The binder covers a surface made mostly of loops on its target, the extradiol 4,5-DOPA dioxygenase from Seleniivibrio. Aromatic side chains, histidines and exposed backbone line this patch. All structures and binding outcomes here are computed predictions, with no affinity experiments behind them.

Target sequence: MKTPVLFVGHGSPMNITLDNEFTGSLKELGKTLPKPKAIGIFSAHWQTQGIKVHCADRAKQIYDFFGFPDELYQVTYNPAGASAYGKKAAELLGGKCDSSWGNDHAAWSVLMHMYPEADIPVFYISSDMAAEYQTLLETSAKLKPLREDGVLFIGSGNIVHNLRNADFYNMDAKPLPRATEFDTAIKGAIMSGLSSRICDIAQYGECAKFAVPTRDHYIPFIMACGLRDKNDRVSFPCEIFQNASISMRSVMFS

Starting binder, 65 residues: MSVYIVNVKVKNIVLRVVVVVEGGKVIQMIIEGARAEEPFEKVSIKEIVKAAEEEVRKEERRRRR

Computed backbone of the complex, before any changes:
């Protein structure tokens, strides 16, 4: 059975325990989507030269943050690894299996809300920092046979990810104009179906430089877009900002 | 209170971290990127925080020149 593709703007670790529009959208997705055989998740936080895939039977949960409330560290999320699907994904992507990193909060902070029972096997895919966006898009398209075989792919990043201008004290801070400008442009690009409009972000000028100062959180979005089929419909399960300069936009191709 | 984005190396793991600093201490940190050539479980968060505090002190000295 063919699965949808998701991109999720995972935002701050504070979302692990918050009940808001973003976390509510994740819970609704988990309730309404047909249960997949496995999940493949592209993490913005695993940054490599060349594509790596965590292909082991288990990936240890990583608490890759400090100084947050104690309750965040009490959340456990330890799904089984999807080793057979992970190895197939590594082969299709021209990547390698690697266990040096794994289940970071960009993965489990999303999945814990969608699938709280942790009963779906997961494999994890790195952000290849050496490849161009167009190449990444074309490479991720090679995973489409796994969509046909019941694997749900989720990109976890943020379309707008400006930490320098983020309001770390006020998650509800009004979004900055350049953040809104770029997020709106990318929404239009998604609706157009034209890969050049999502890959060539320099065409958007200064708001692109503001929104995507480093590639790491945009790459999972590119990878999700590469898995889009011609006849997929586009929807946006979440369309809010947090911390003034972080877009929490989620995208579904189904 | 100040926000820094620094790269730290602990053992053979390179980490890009965003830190919130108050009174010379890291009070909050997120690992924003990890390039690990060894399993991450071989390092502790405390080691990463200490490395980040050192990088922040170096950055503060550069800014005062």
């Amino acid at each position: 059975m063919k699965t949808p593709v998701l991109f999720v703007g995972h935002g701050s670790p504070m979302n692990i325990t918050l009940d808001n529009e973003f976390t509510g959208s994740l819970k609704e997705l988990g309730k309404t989507l047909p249960k997949p055989k496995a999940i493949g998740i592209f993490s913005a936080h695993w940054q490599t030269q060349g594509i790596k895939v965590h292909c082991a039977d288990r990936a240890k949960q990583i608490y890759d943050f400090f100084g947050f409330p104690d309750e965040l560290y009490q959340v456990t999320y330890n799904p089984a690894g999807a080793s057979a699907y992970g190895k197939k994904a590594a082969e299709l992507l021209g990547g390698k299996c690697d266990s040096s990193w794994g289940n970071d909060h960009a993965a489990w902070s999303v999945l814990m809300h969608m699938y709280p029972e942790a009963d779906i096997p997961v494999f994890y895919i790195s952000s290849d920092m050496a490849a161009e966006y167009q190449t990444l898009l074309e490479t991720s398209a090679k995973l489409k046979p796994l969509r046909e075989d019941g694997v749900l792919f989720i990109g976890s990043g943020n379309i707008v990810h400006n930490l320098r201008n983020a309001d770390f004290y006020n998650m509800d801070a009004k979004p900055l104009p350049r953040a809104t400008e770029f997020d709106t442009a990318i929404k239009g690009a998604i609706m157009s179906g034209l890969s050049s409009r999502i890959c060539d972000i320099a065409q958007y000028g200064e708001c692109a430089k503001f929104a995507v100062p480093t590639r790491d959180h945009y790459i999972p979005f590119i990878m999700a877009c590469g898995l889009r089929d011609k006849n997929d419909r586009v929807s946006f399960p979440c369309e809010i900002f947090q911390n003034a300069s972080i877009s929490m936009r989620s995208v579904m191709f189904s | 209170m100040s926000v820094y984005i620094v790269n730290v190396k602990v053992k053979n793991i390179v980490l890009r971290v965003v830190v919130v600093v108050e009174g010379g201490k890291v009070i909050q940190m997120i690992i924003e990127g990890a390039r690990a050539e060894e399993p991450f479980e071989k390092v502790s968060i405390k080691e990463i925080v200490k490395a980040a505090e050192e990088e922040v002190r170096k950055e503060e000295r550069r800014r005062r020149r």

The binder's third strand runs along the target's loops, flanked by contacts from its other strands, loops and helix. Each design is compared with the parent, the best sequence so far, and changes carry forward only where stated. Changed residues always belong to the binder, and the partners they touch belong to the target.

## Design 1: E32K and F40Y

Q: Glu32, on strand 3, hydrogen-bonds to target His161 and His217. Loop residue Phe40 rests on target Ile62 and Trp101. Would E32K with F40Y loosen the predicted grip?

A: Yes, it loosens. Tyr40 keeps its contacts, but Lys32 trades the histidine bonds for a salt bridge to target Asp216, and binder Ala34 and Ala36 lose backbone bonds. The new bridge probably cannot repay those losses.

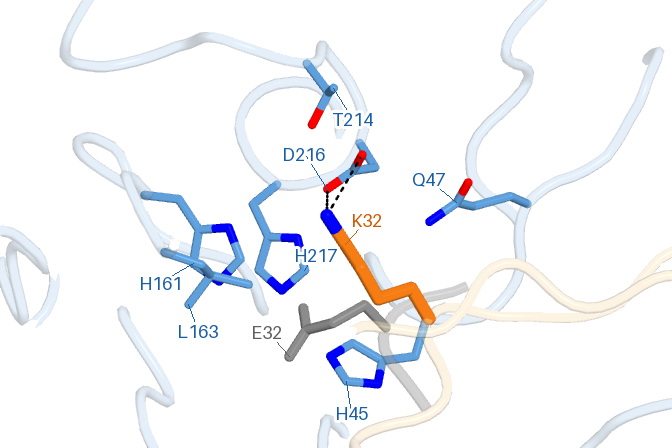
E32K near target His161, Asp216 and His217, with the old side chain gray, the new one orange and target residues blue. The close-ups each come from a single predicted structure, whose polar contacts are dashed; a bond that most other predictions lack is treated as absent in the text.

## Design 2: I30D and I31K

Q: On strand 3, Ile30 packs against target Pro13 and Phe68, while Ile31 makes backbone bonds to His45 and Asp64. Are I30D and I31K a predicted help, a hindrance or neither?

A: A major hindrance. The binder can no longer be placed with confidence. Burying charges where two hydrophobic side chains sat is probably too costly.

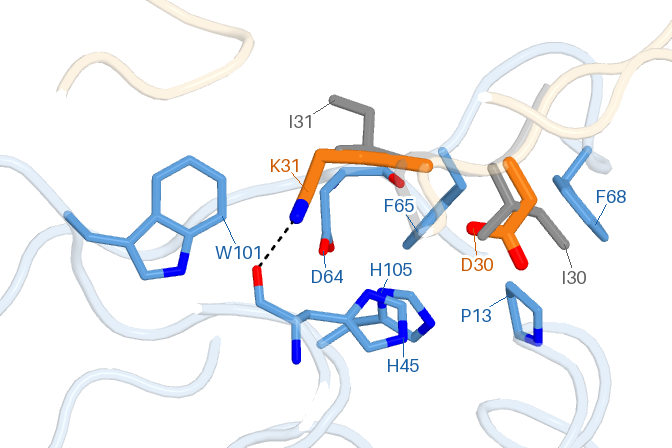
I30D and I31K with target Pro13, His45, Asp64 and Phe68.

## Design 3: M29W and F40L

Q: Met29, on strand 3, packs and pairs backbones with target Phe66. Phe40 covers target Ile62 and Trp101 and bonds to Ser100's backbone. Does predicted binding rise after M29W and F40L?

A: No, it falls sharply. Trp29 keeps Phe66 and reaches target Gly67, but Leu40 has no stable partner. Losing the ring at 40 is a plausible cause, though tryptophan's bulk may contribute.

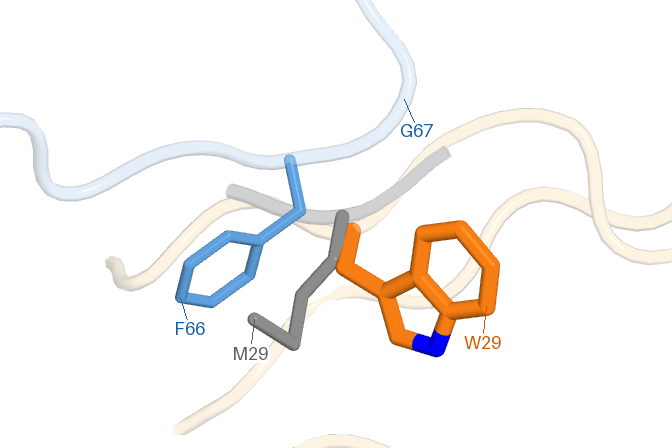
M29W beside target Phe66 and Gly67.

## Design 4: R35Q and A36P

Q: On strand 3, Arg35 grazes target Gln47, and Ala36 touches Ser100 and bonds to it through the backbone. Would R35Q with A36P weaken the modelled hold?

A: No, it tightens, and this design becomes the parent. Gln35 settles against Gln47. Pro36 gives up the hydrogen bond but packs on both Ser100 and target Trp46. Closer packing and proline's rigidity may both help.

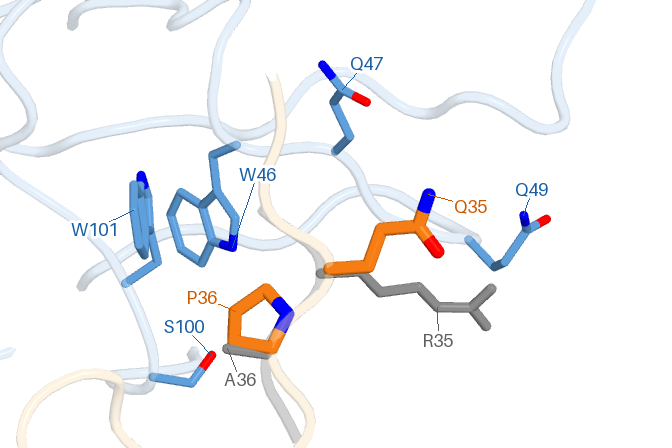
R35Q and A36P near target Trp46, Gln47 and Ser100.

## Design 5: V18L and I30V

Q: Val18, on strand 2, touches target Leu163 and Phe168, and Ile30 touches Pro13 and Phe68. What is the computed verdict on V18L with I30V?

A: It makes little difference. Both residues keep their partners, suggesting that these hydrophobic sites accept modest differences in size.

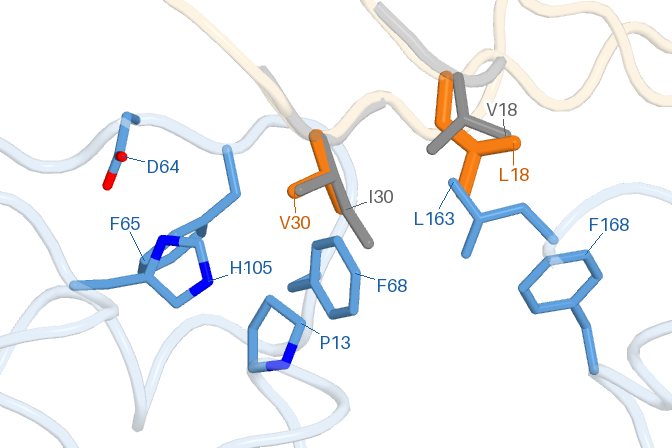
V18L and I30V with target Leu163, Phe168, Pro13 and Phe68.

## Design 6: M29F and F40I

Q: Met29 lies against target Phe66, and Phe40 against Ile62 and Trp101. Is binding expected to rise after M29F and F40I?

A: No, it falls. Phe29 keeps methionine's contacts. Ile40 still packs but loses the backbone bond to target Ser100, hinting that a branched side chain seats this loop less well than a ring.

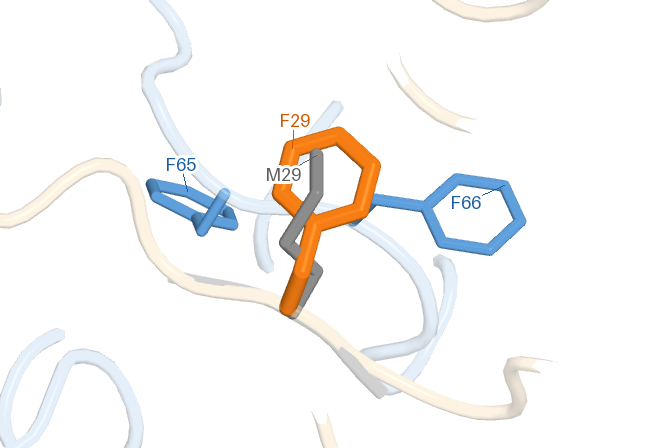
M29F beside target Phe65 and Phe66.

## Design 7: I31R and I45W

Q: Ile31 packs on target Asp64 and bonds to His45. Ile45, in the binder's helix, touches target Phe66. Would I31R with I45W cost predicted grip?

A: Yes, a great deal. Arg31 reaches target Trp101, and Trp45 spreads over Asp64, Phe65 and Phe66. However, the His45 bond from position 31 goes, and binder Ile30 leaves target Phe68. The extra bulk may unseat strand 3.

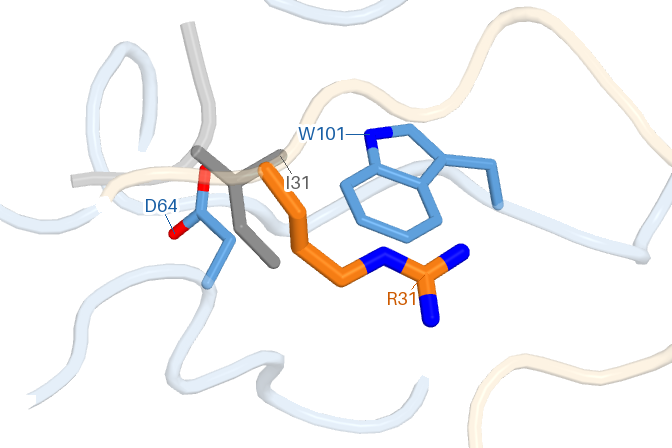
I31R with target Asp64 and Trp101.

## Design 8: E32M and A34S

Q: Glu32 bonds to target His161 and His217. Ala34, on strand 3, makes backbone bonds to target His45 and Gln47 and touches Trp101. Do E32M and A34S help or hinder modelled binding, or neither?

A: They hinder it. Met32 only packs on Gln47, and Ser34 hardly reaches it. Binder Gly33 gains a backbone bond to His45, apparently too little to replace the lost network.

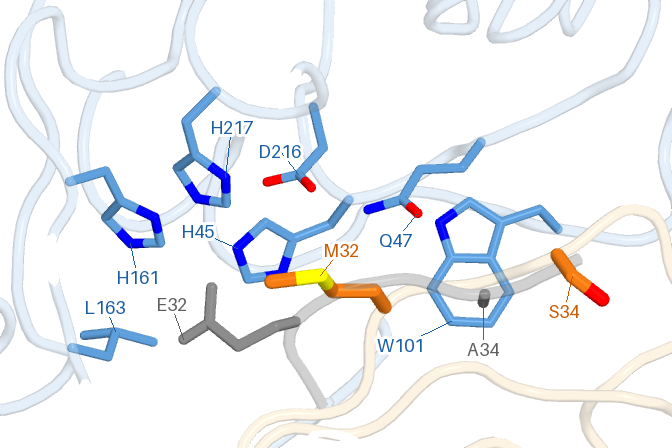
E32M and A34S near target His45, Gln47, His161 and His217.

## Design 9: I31F and P39L

Q: Ile31 bonds to target His45 and Asp64, while loop residue Pro39 brushes Ser100. Does computed binding rise with I31F and P39L?

A: No, it drops steeply. Phe31 adds packing on target Phe65 and Phe66, and Leu39 makes no lasting contact. Binder positions 31 and 34 both lose their His45 bonds, and binder Glu32 sits near the like-charged target Asp216. The ring may displace the strand.

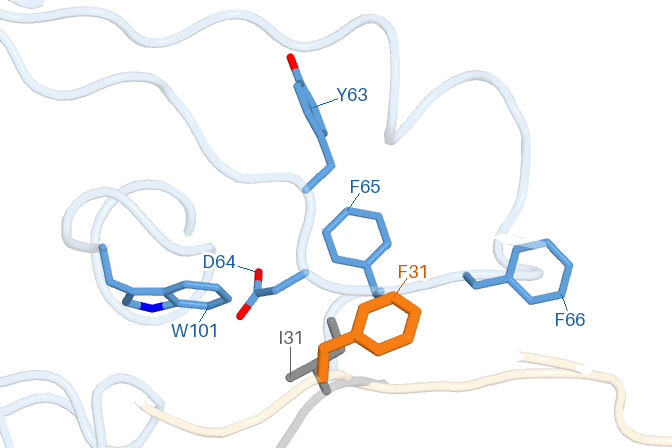
I31F beside target Asp64, Phe65 and Phe66.

## Design 10: N12R and V18L

Q: Loop residue Asn12 has no steady partner, and Val18 touches target Leu163 and Phe168. Would N12R with V18L loosen the predicted grip?

A: No, it tightens, making this the new parent. Leu18 keeps the same partners and Arg12 finds none, so the contacts do not explain the gain. V18L brought no benefit alongside I30V, but neither change here is tested alone.

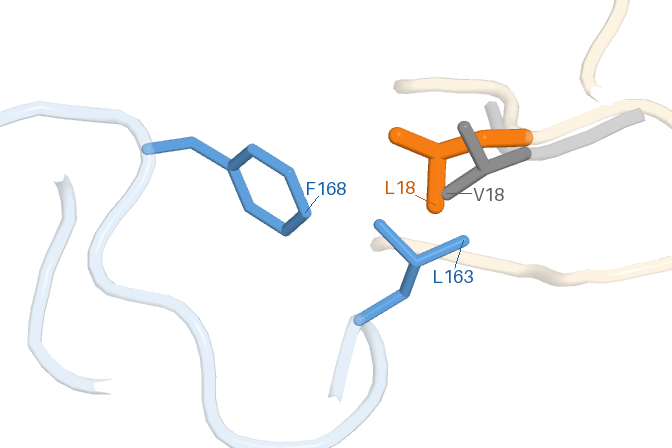
V18L against target Leu163 and Phe168.

## Design 11: I27Q and A34T

Q: Ile27, on strand 3, skims target Phe66 and Gly67, and Ala34 pairs with the backbone of His45 and Gln47. What is the predicted verdict on I27Q with A34T?

A: A severe hindrance. Gln27 stays peripheral, while Thr34 loses both backbone bonds and the packing on target Trp101. A branched side chain probably cannot fit where alanine does.

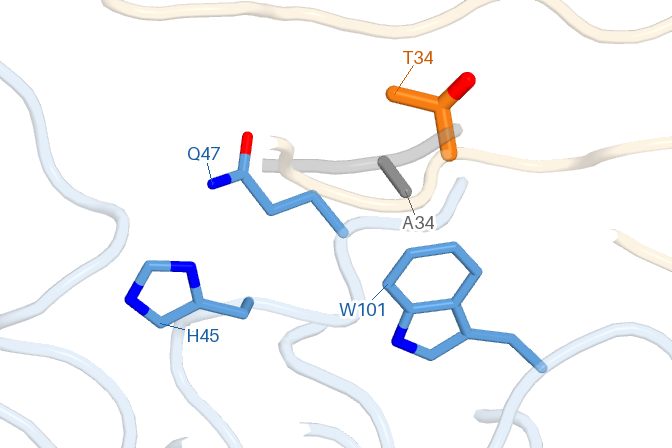
A34T near target His45, Gln47 and Trp101.

## Design 12: I30V and G33S

Q: Ile30 packs on target Pro13 and Phe68. Gly33, on strand 3, lightly touches target His45 and Gln47. Does modelled binding rise after I30V and G33S?

A: No, it stays about flat. Val30 keeps its partners and Ser33 packs on Gln47. Binder Arg16 gains a bond to target Thr214 as binder Glu32 loses one to Gln47, so the effects may cancel.

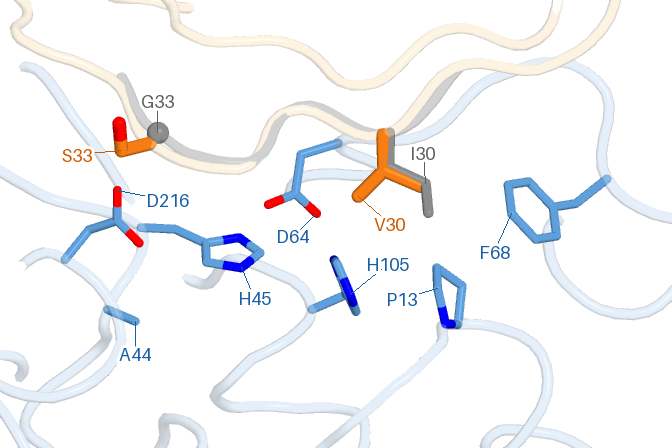
I30V and G33S with target Pro13, His45 and Phe68.

## Design 13: E32H and E38T

Q: In this parent, Glu32 bonds to target His161 and Gln47 and packs on Leu163. Loop residue Glu38 grazes target Ser100. Would E32H with E38T weaken the expected hold?

A: Yes, it weakens. Thr38 remains marginal, and His32 touches His161 without bonding to it. Glutamate's carboxylate is likely the better hydrogen-bond acceptor here.

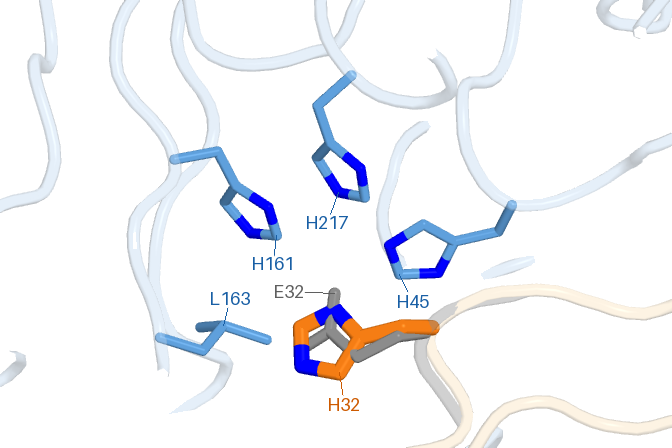
E32H near target His161, Leu163 and His217.

## Design 14: Q28E and V49I

Q: Gln28, on strand 3, rests on target Phe68, and helix residue Val49 on Phe66. Are Q28E and V49I a predicted help, a hindrance or neither?

A: Neither, really. Glu28 shifts to target Gly67 and Ile49 keeps Phe66, though binder Val26 loses it. This edge of the interface seems adaptable.

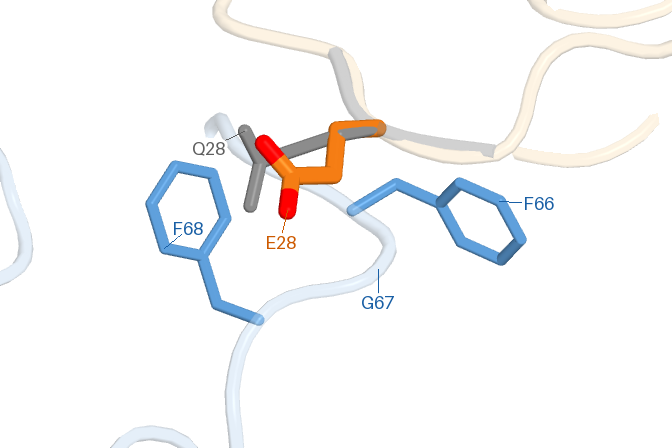
Q28E beside target Phe66, Gly67 and Phe68.

## Design 15: A34L and E38Q

Q: Ala34 sits against target Trp101 and bonds to His45 and Gln47, while Glu38 only brushes Ser100. Does predicted binding rise after A34L and E38Q?

A: No, it plunges. Gln38 is as marginal as before, but Leu34 loses the packing and both bonds. Like serine and threonine, it appears too large to let the backbones meet.

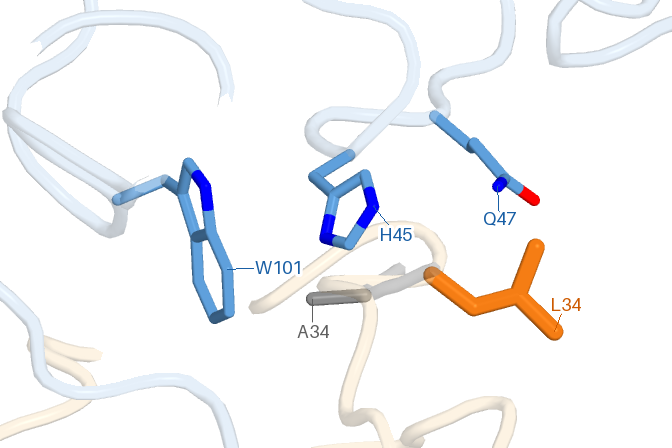
A34L near target His45, Gln47 and Trp101.

## Design 16: L18P and I45F

Q: Leu18 packs on target Leu163 and Phe168, and Ile45 on Phe66. Would L18P with I45F loosen the computed grip?

A: Yes, greatly. Pro18 loses Phe168, Phe45 spreads onto target Asp64 and Phe65, and binder Arg63 nears the like-charged target Arg164. Proline lacks an amide hydrogen and may disrupt the binder's sheet, while the ring may crowd the interface.

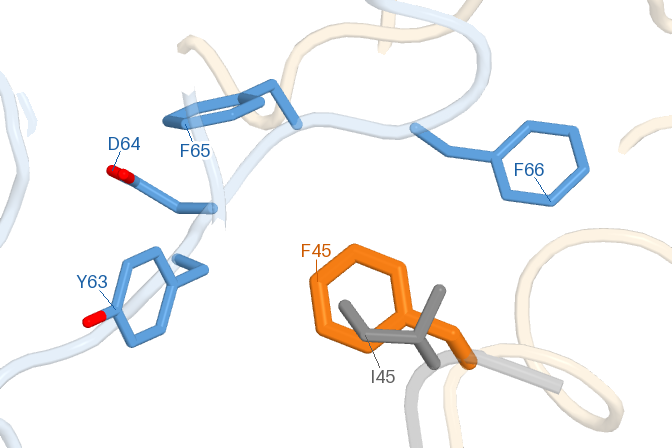
I45F beside target Asp64, Phe65 and Phe66.

## Design 17: I27L and I30V

Q: Ile27 skims target Phe66 and Gly67, and Ile30 meets Pro13 and Phe68. What is the modelled verdict on I27L with I30V?

A: Neither a help nor a hindrance. The contacts persist, probably because both changes preserve hydrophobic character and approximate size.

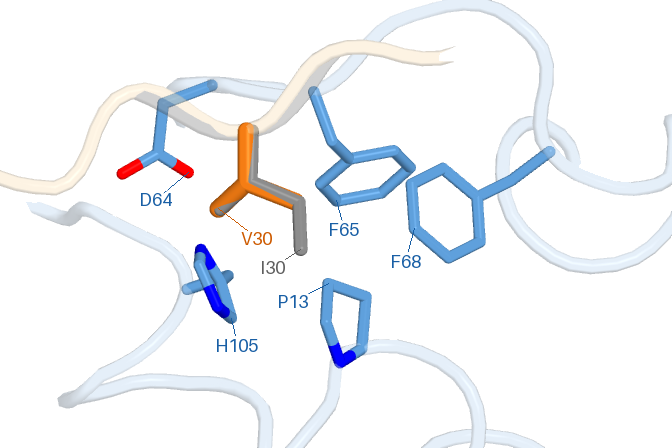
I30V with target Pro13 and Phe68.

## Design 18: Q28N and F40H

Q: Gln28 touches target Phe68. Phe40 covers target Ile62 and Trp101 and bonds to Ser100. Is binding predicted to rise after Q28N and F40H?

A: No, it stays roughly level. Asn28 trades Phe68 for packing on target Phe168 and bonds to Gly67 and Tyr169. His40 keeps all of phenylalanine's contacts, suggesting that a flat ring is what matters.

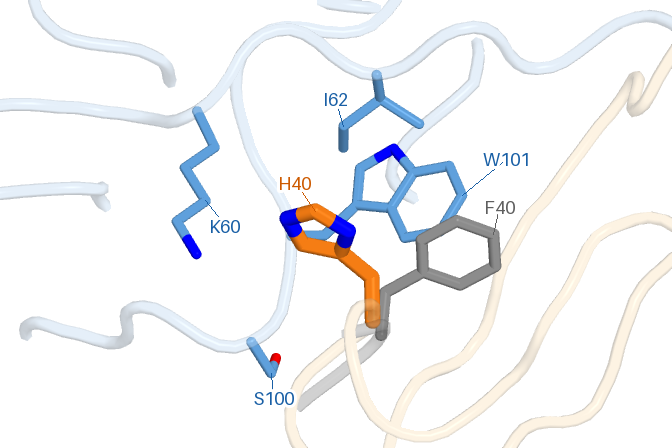
F40H with target Ile62, Ser100 and Trp101.

## What this target wants

Design 10 is the best overall, carrying N12R, V18L, R35Q and A36P. Its modelled interface is confident, and it is predicted to bind better than the starting binder.

Final sequence: MSVYIVNVKVKRIVLRVLVVVEGGKVIQMIIEGAQPEEPFEKVSIKEIVKAAEEEVRKEERRRRR

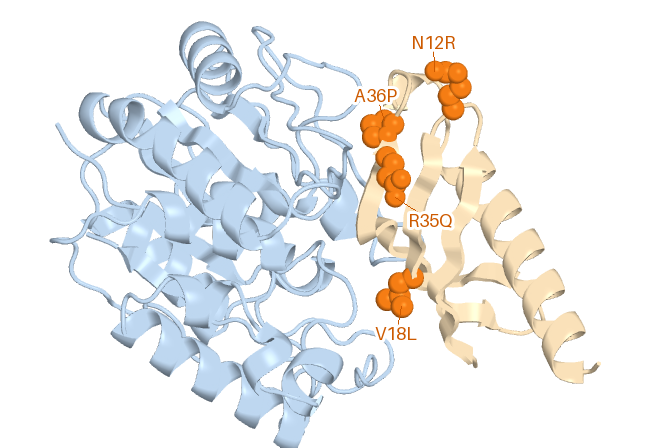
The final complex, with the target pale blue, the binder pale orange and side chains that differ from the start as orange spheres.

The predictions favor a third strand that lies close against the target, with binder Met29, Ile31 and Ala34 making backbone bonds to target Phe66, Asp64, His45 and Gln47. They prefer alanine at 34, isoleucine at 31, isoleucine or valine at 30, and glutamate at 32 facing target His161. Gln35 and Pro36 are favored as a pair, as are Arg12 and Leu18. Binder position 40 suits a flat ring against target Ile62 and Trp101, and aliphatic residues at 18, 45 and 49 suit the target's Leu163, Phe168 and Phe66. Positions 28 and 33 allow some variation.

Because every change came paired with another, the cautions are inferences. The predictions argue against charges at 30 or 31, large side chains at 31 or 45, anything bigger than alanine at 34, leucine or isoleucine at 40, and proline at 18. Above all, they disfavor extra side-chain contact that comes at the cost of the strand's backbone hydrogen bonds.